Interviewer: A tyrosine on a target helix lies against several binder side chains at once. Which protein does it belong to?

Designer: An Xre family transcriptional regulator from Weissella, possibly just one domain. All structures and binding effects here are computed rather than measured, and may be mistaken.

Interviewer: The target reads: MARTWNEITADYRSNANPETMLIVDALTELVVRRIDLGLTQAEVAKRANVPQSTIARIESLNKGLPSLKSLVKYANAVEIDLRLALIPFEDEAKN

The starting minibinder, our first parent, reads: MKEEFFKKNADAIAKIAASLQIELLENGVPPKETKLYVKEALAAMAEFVESIEDAEEFAKKYVEKVKKELQ

This is the structural model for those sequences.
């Protein structure tokens, strides 16, 4: 193997667009929440007032990243108040 | 080389990794275990796949392998 496990995972995450990583990580945690609540995709769709195919598409990532609007709807349906946090870079980010 | 493939295709790999984790969750894998499975799948991809299409196919087969282990 040419590289260690940590080096492989760092390569794609550090090179992906930040919005890509933000969205896929958030979605994954929302799916964990759905499973934790024992909810199906159909039940989330009902709570969010969207077709089940919309939830399936969001979770599949087949057609690109879900919008923030979609993530907020999903989050509310799984009883999460989705918030944005602004976290300063540690001191090295200044030129 | 394999490392350049992951760097060049980082967004696509991120989506494949997330989709793989979500499919494992849908199939009853506990969240902590899904992270381990995803890391193992990515390590195997780094050794063998050279295109996004192959990585997507690998991820599908990996889910099926894990599902059989859970039977």

What happens with the binder replacements p.Glu3Asn, p.Ala14Gln and p.Glu40Ala?

Designer: Glu3 forms a salt bridge with target Arg3, Ala14 rests on target Tyr12 and Met21, and Glu40 has no stable partner. The calculation strongly disfavors this variant and finds no reliable binding arrangement. Glutamine may be too large for position 14, though all three replacements are suspects.

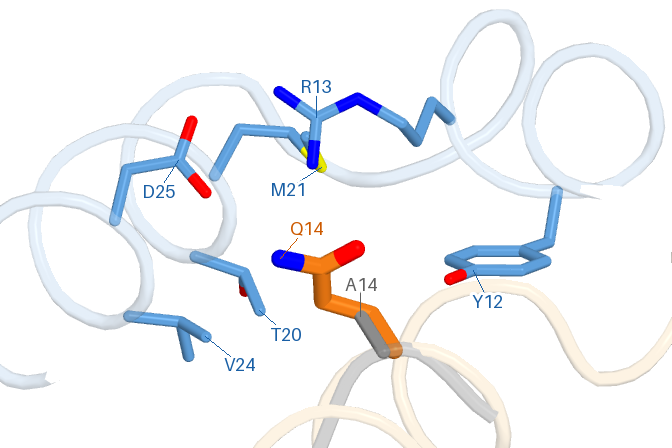
Replacement p.Ala14Gln near target Tyr12 and Met21, with the old side chain gray, the new one orange and target residues blue. Each close-up shows one of several predicted models, with close polar atoms joined by dashes; the text goes by what most predictions agree on, which may be fewer bonds.

Interviewer: And p.Leu36Glu with p.Glu47Arg, in the second helix?

Designer: Neither original residue holds onto the target. The pair is predicted to be tolerated, with no gain. The new side chains also lack lasting contacts, which probably explains the indifference.

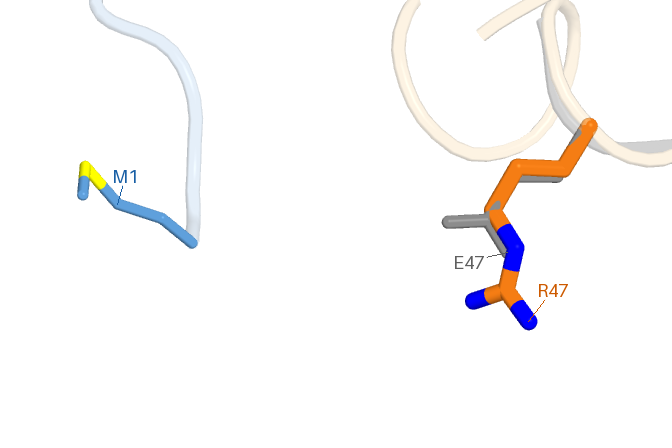
Replacement p.Glu47Arg with target Met1.

Interviewer: What about p.Lys15Ile with p.Glu26Asn?

Designer: Lys15 lies against target Leu65, while Glu26 pairs with target Arg34 but sits near the like-charged Glu59. This variant is favored by the calculation and becomes the parent. Ile15 touches target Leu61 and Leu65, and Asn26 hydrogen-bonds to target Arg34 and Glu59. Better hydrophobic packing, less repulsion, or both could be responsible.

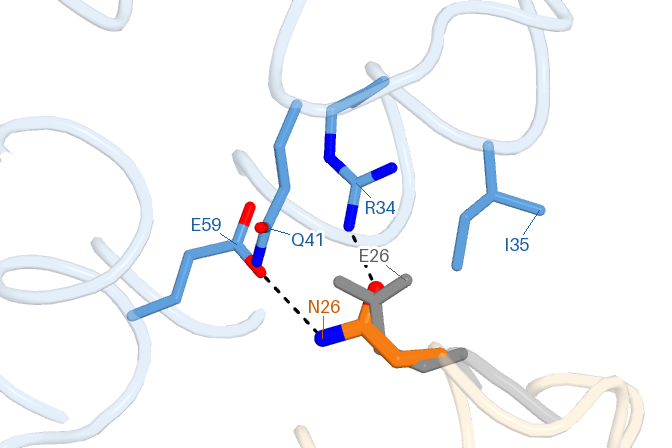
Replacement p.Glu26Asn with target Arg34 and Glu59.

Interviewer: How do p.Glu3Lys and p.Asp11Trp fare?

Designer: Glu3 has its salt bridge, and binder Asp11 nestles against target Ala16, Asn17 and Thr20, hydrogen-bonding to the last two. The combination is predicted to be damaging. Both new residues merely graze the target. Tryptophan apparently cannot replace those hydrogen bonds, and lysine brings a like charge toward target Arg3.

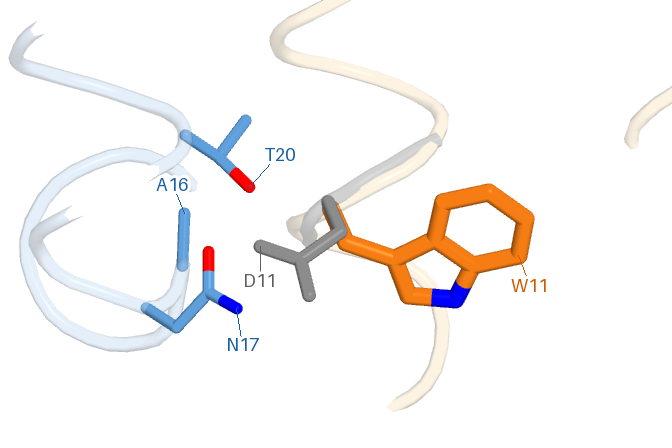
Replacement p.Asp11Trp with target Ala16, Asn17 and Thr20.

Interviewer: Suppose we take p.Glu3Ser with p.Asn26Glu?

Designer: The parent's Glu3 pairs with target Arg3, and Asn26 bonds to target Arg34 and Glu59. The calculation is neutral, so the parent stays. Ser3 meets target Asp11, while Glu26 regains its salt bridge and bonds to target Gln41, still near Glu59. This hints that Ile15 drove the earlier gain, unless serine masks a cost.

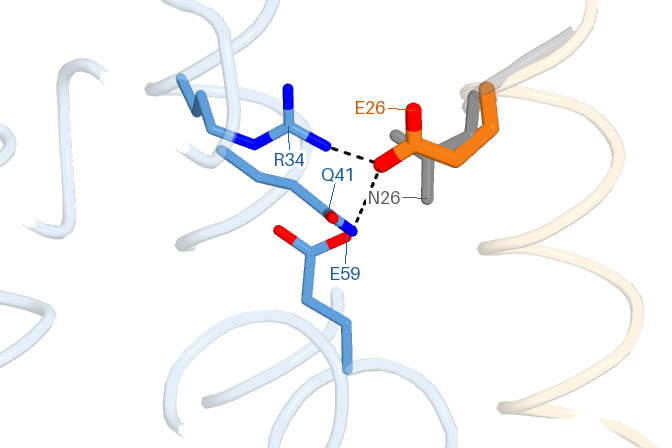
Replacement p.Asn26Glu with target Arg34, Gln41 and Glu59.

Interviewer: What of p.Ala10Gln and p.Lys39Phe?

Designer: Ala10 tucks against target Tyr12, Asn15 and Ala16, and Lys39 leans on target Trp5. Together the replacements are disfavored by the calculation. Gln10 keeps only Asn15, and Phe39 has no consistent contact, so lost packing at either position could explain it.

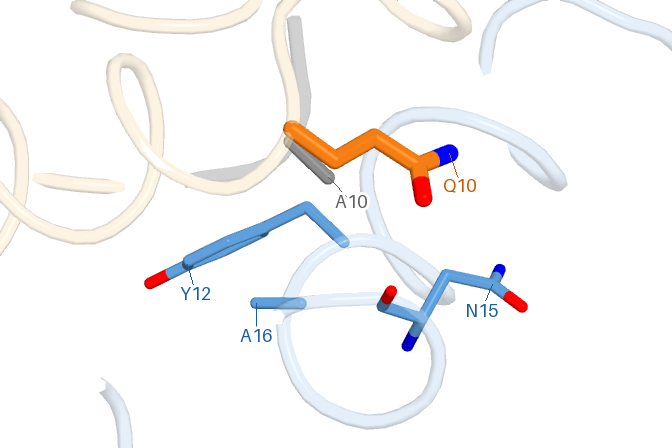
Replacement p.Ala10Gln with target Tyr12, Asn15 and Ala16.

Interviewer: And p.Pro31Ala with p.Glu47Ile?

Designer: Pro31 touches target Val32, and Glu47 has no regular partner. The predicted result is unchanged. Alanine still reaches Val32 and Ile47 engages nothing, so the proline ring seems dispensable.

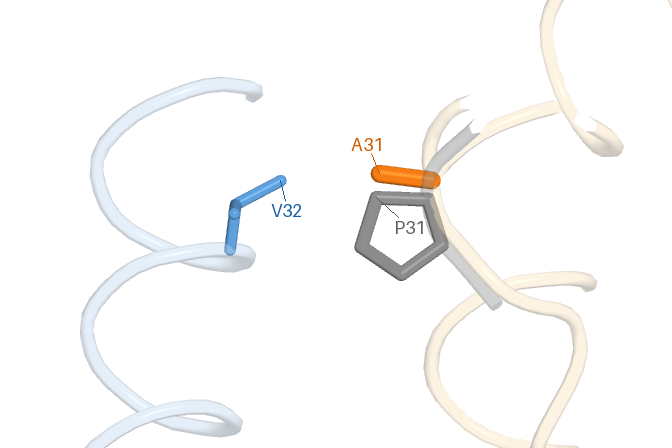
Replacement p.Pro31Ala with target Val32.

Interviewer: How does the first helix take p.Ile13Trp and p.Ala18Tyr?

Designer: Ile13 sits on target Tyr12, and Ala18 on target Val24. The variant is predicted to be severely damaging. Trp13 keeps Tyr12, and Tyr18 extends to target Leu27, Glu59 and Leu61, but binder Ile15, Ser19 and Gln21 lose contacts. The added bulk may lever the helix out of place.

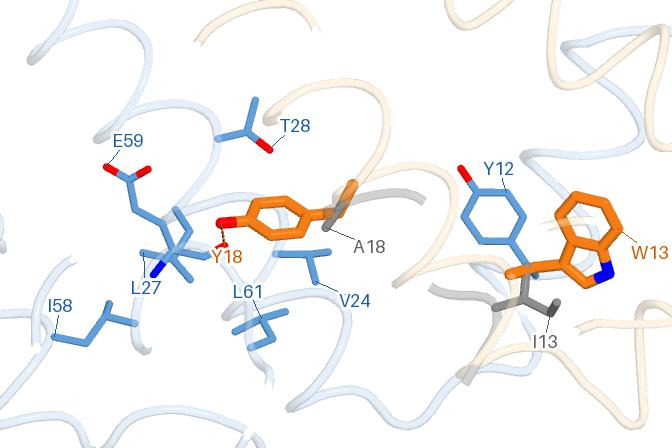
Replacements p.Ala18Tyr and p.Ile13Trp with target Tyr12, Val24, Leu27, Glu59 and Leu61.

Interviewer: What comes of p.Lys2Ala, p.Glu3Ser and p.Ala14Gly?

Designer: Lys2 has no stable partner, Glu3 pairs with target Arg3, and Ala14 rests on target Tyr12 and Met21. This set is predicted to be advantageous and becomes the parent. Ala2 and Gly14 only brush the target, while the Ser3 backbone bonds to target Asp11. Binder Phe6, Ile15 and Lys35 gain contacts. Glycine may let the helix settle closer, but its contribution is not isolated.

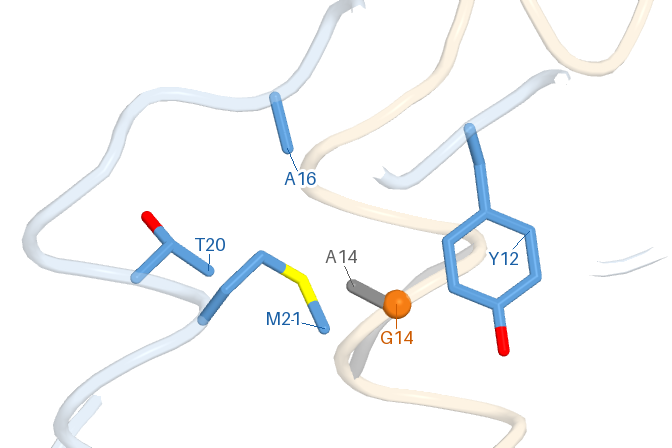
Replacement p.Ala14Gly with target Tyr12 and Met21.

Interviewer: Then p.Ile13Met, p.Lys39Ala and p.Ala43Glu?

Designer: Ile13 touches target Tyr12. Lys39 lies along target Thr4 and Trp5 and bonds to the Arg3 backbone, and Ala43 skims target Ile8. The trio is heavily disfavored by the calculation. Met13 keeps Tyr12, Ala39 keeps only Trp5, and Glu43 meets Ile8 and forms a salt bridge with Arg3. Binder Leu42 loses target Tyr12, suggesting that the second helix shifts.

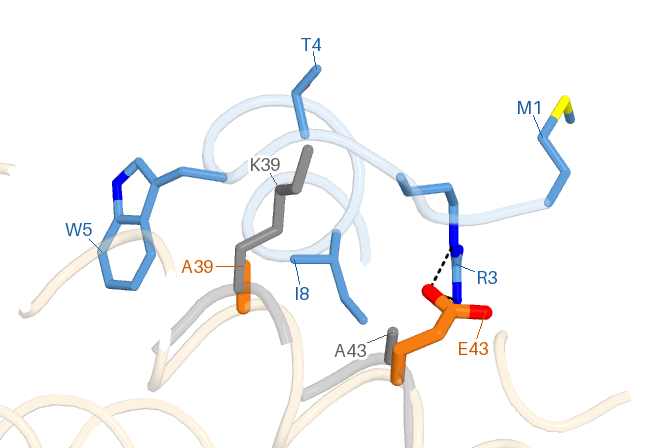
Replacements p.Lys39Ala and p.Ala43Glu with target Arg3, Trp5 and Ile8.

Interviewer: What about p.Ala18Ile with p.Lys39Phe?

Designer: Ala18 faces target Val24, and Lys39 holds target Arg3, Thr4 and Trp5. Here the predicted damage is large. Ile18 adds target Leu61, and Phe39 adds target Ile8 but gives up the hydrogen bond. Crowding at position 18 would fit the tyrosine result, although Phe39 has also appeared in a disfavored variant.

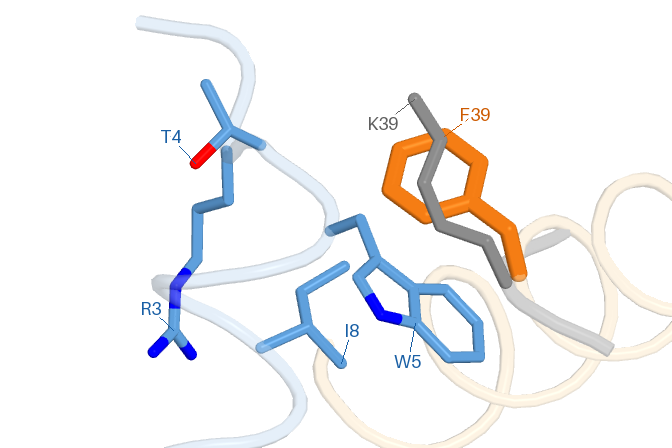
Replacement p.Lys39Phe with target Arg3, Thr4, Trp5 and Ile8.

Interviewer: And p.Ser3Lys with p.Ala10Tyr?

Designer: Ser3 bonds through its backbone to target Asp11, and Ala10 fits against target Tyr12, Asn15 and Ala16. The calculation disfavors the pair. Lys3 loses hold, and although Tyr10 adds target Asp11, binder Phe6 and Lys7 lose contacts. The ring may displace its neighbors.

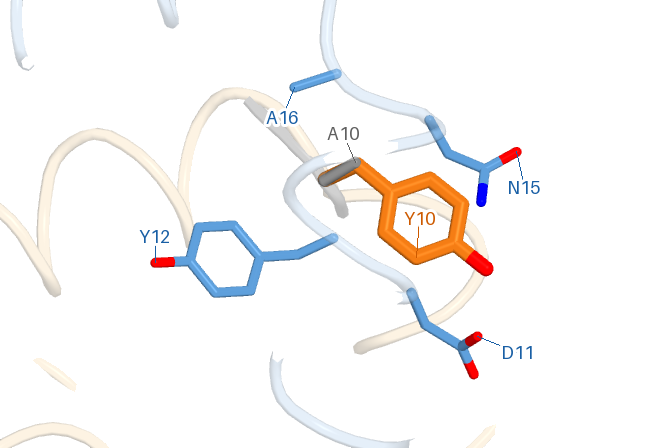
Replacement p.Ala10Tyr with target Asp11, Tyr12, Asn15 and Ala16.

Interviewer: How about p.Met1Ser, p.Lys35Arg and p.Ser51Thr?

Designer: Binder Met1 makes a backbone bond to target Arg3, Lys35 lies on target Trp5, and Ser51 has no fixed partner. These replacements are predicted to be tolerated, without benefit. Arginine preserves the Trp5 contact, while the backbone bonds from positions 1 and 3 disappear, so those seem expendable.

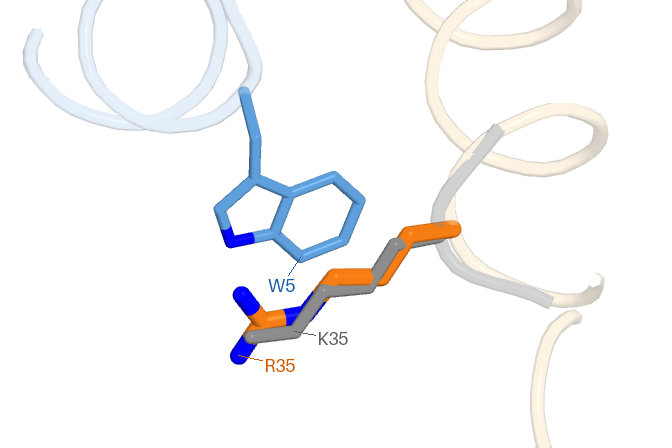
Replacement p.Lys35Arg with target Trp5.

Interviewer: What follows from p.Ala10Gly, p.Ala17Val and p.Leu25Lys?

Designer: Ala10 sits against target Tyr12, Asn15 and Ala16, Ala17 grazes Tyr12, and Leu25 covers target Val31 and Val32. The variant is disfavored by the calculation. Val17 meets Tyr12 more fully, but Gly10 hardly reaches its partners, and Lys25 trades Val31 for target Ile35. Removing a methyl group or putting charge on a hydrophobic patch could each be costly.

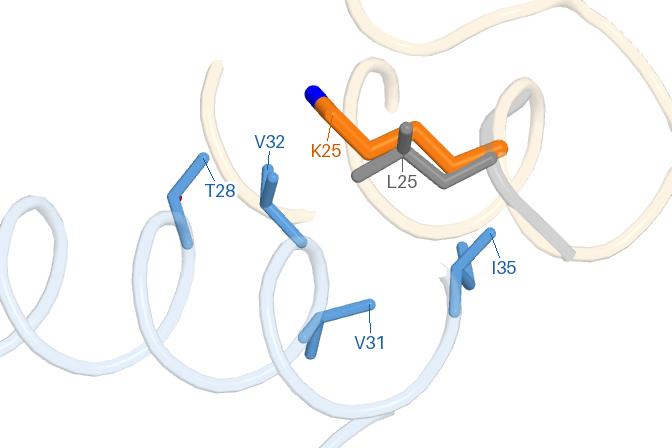
Replacement p.Leu25Lys with target Val31, Val32 and Ile35.

Interviewer: And p.Phe6Leu with p.Pro30Ser?

Designer: Phe6 lies against target Asp11 and Tyr12, while Pro30 sits in a loop without lasting target contact. The prediction is that they are damaging. Leu6 keeps Asp11 but loses Tyr12, and Ser30 finds no partner. Lost aromatic packing is plausible, as is a looser loop.

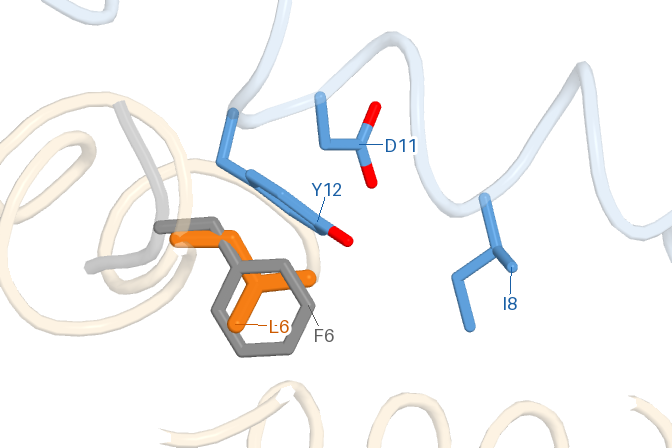
Replacement p.Phe6Leu with target Asp11 and Tyr12.

Interviewer: What do p.Leu36Glu and p.Met45Ile do?

Designer: Neither original side chain reliably contacts the target. The calculation neither favors nor disfavors the change. Both new residues also remain unengaged, which probably explains it.

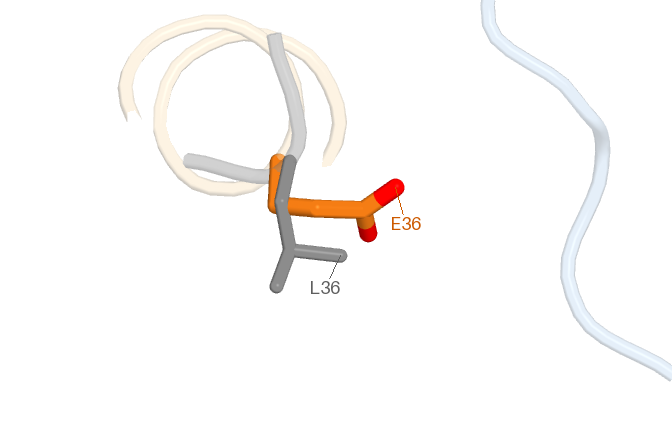
Replacement p.Leu36Glu, with no target residue close enough to draw.

Interviewer: And p.Ile13Met with p.Lys39Ala, leaving Ala43 alone?

Designer: Again, Ile13 touches target Tyr12, and Lys39 holds target Arg3, Thr4 and Trp5. This pair is predicted to be tolerated, about level with the parent. Met13 keeps Tyr12 and Ala39 keeps Trp5. The comparison pins the earlier large loss on adding p.Ala43Glu to these two. Despite its salt bridge, glutamate probably fits poorly against hydrophobic target Ile8.

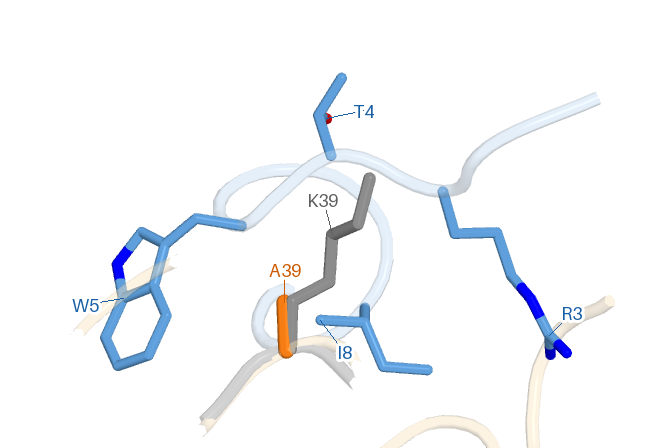
Replacement p.Lys39Ala with target Arg3, Thr4, Trp5 and Ile8.

Interviewer: Which design comes out best overall?

Designer: The parent carrying p.Lys2Ala, p.Glu3Ser, p.Ala14Gly, p.Lys15Ile and p.Glu26Asn. The calculation favors it over the start and is confident of its interface.

Its sequence is: MASEFFKKNADAIGIIAASLQIELLNNGVPPKETKLYVKEALAAMAEFVESIEDAEEFAKKYVEKVKKELQ

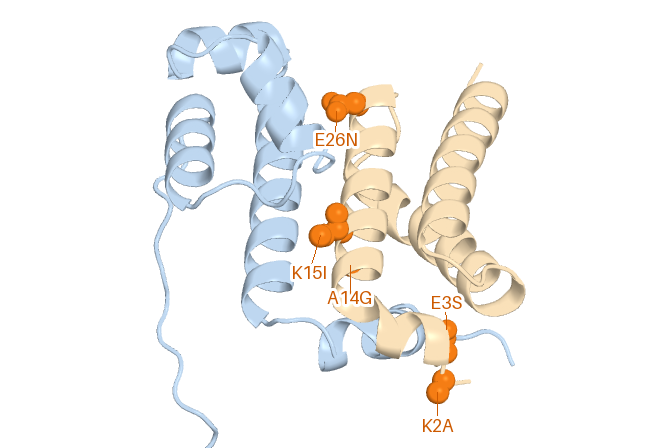
The final complex, target pale blue and binder pale orange, with side chains that differ from the start as orange spheres.

Interviewer: So what does this target want from a binder?

Designer: The predictions favor a close-fitting first helix with small residues facing the target: alanine at 10 and 18, and glycine or alanine at 14. Binder Phe6, Ile13 and Leu42 surround target Tyr12, while hydrophobic Ile15, Ile22 and Leu25 cover target leucines and valines. Binder Asp11 supplies hydrogen bonds at target Asn17, and position 26 accepts asparagine or glutamate beside target Arg34. Lysine or arginine at 35 suits target Trp5.

The calculation disfavors variants with bulk at 10, 11, 14 or 18, lysine at 3 or 25, phenylalanine at 39, or glutamate at 43, though most of that evidence comes from combined replacements. Extra contacts do not seem to pay when they disturb the fit of neighboring residues.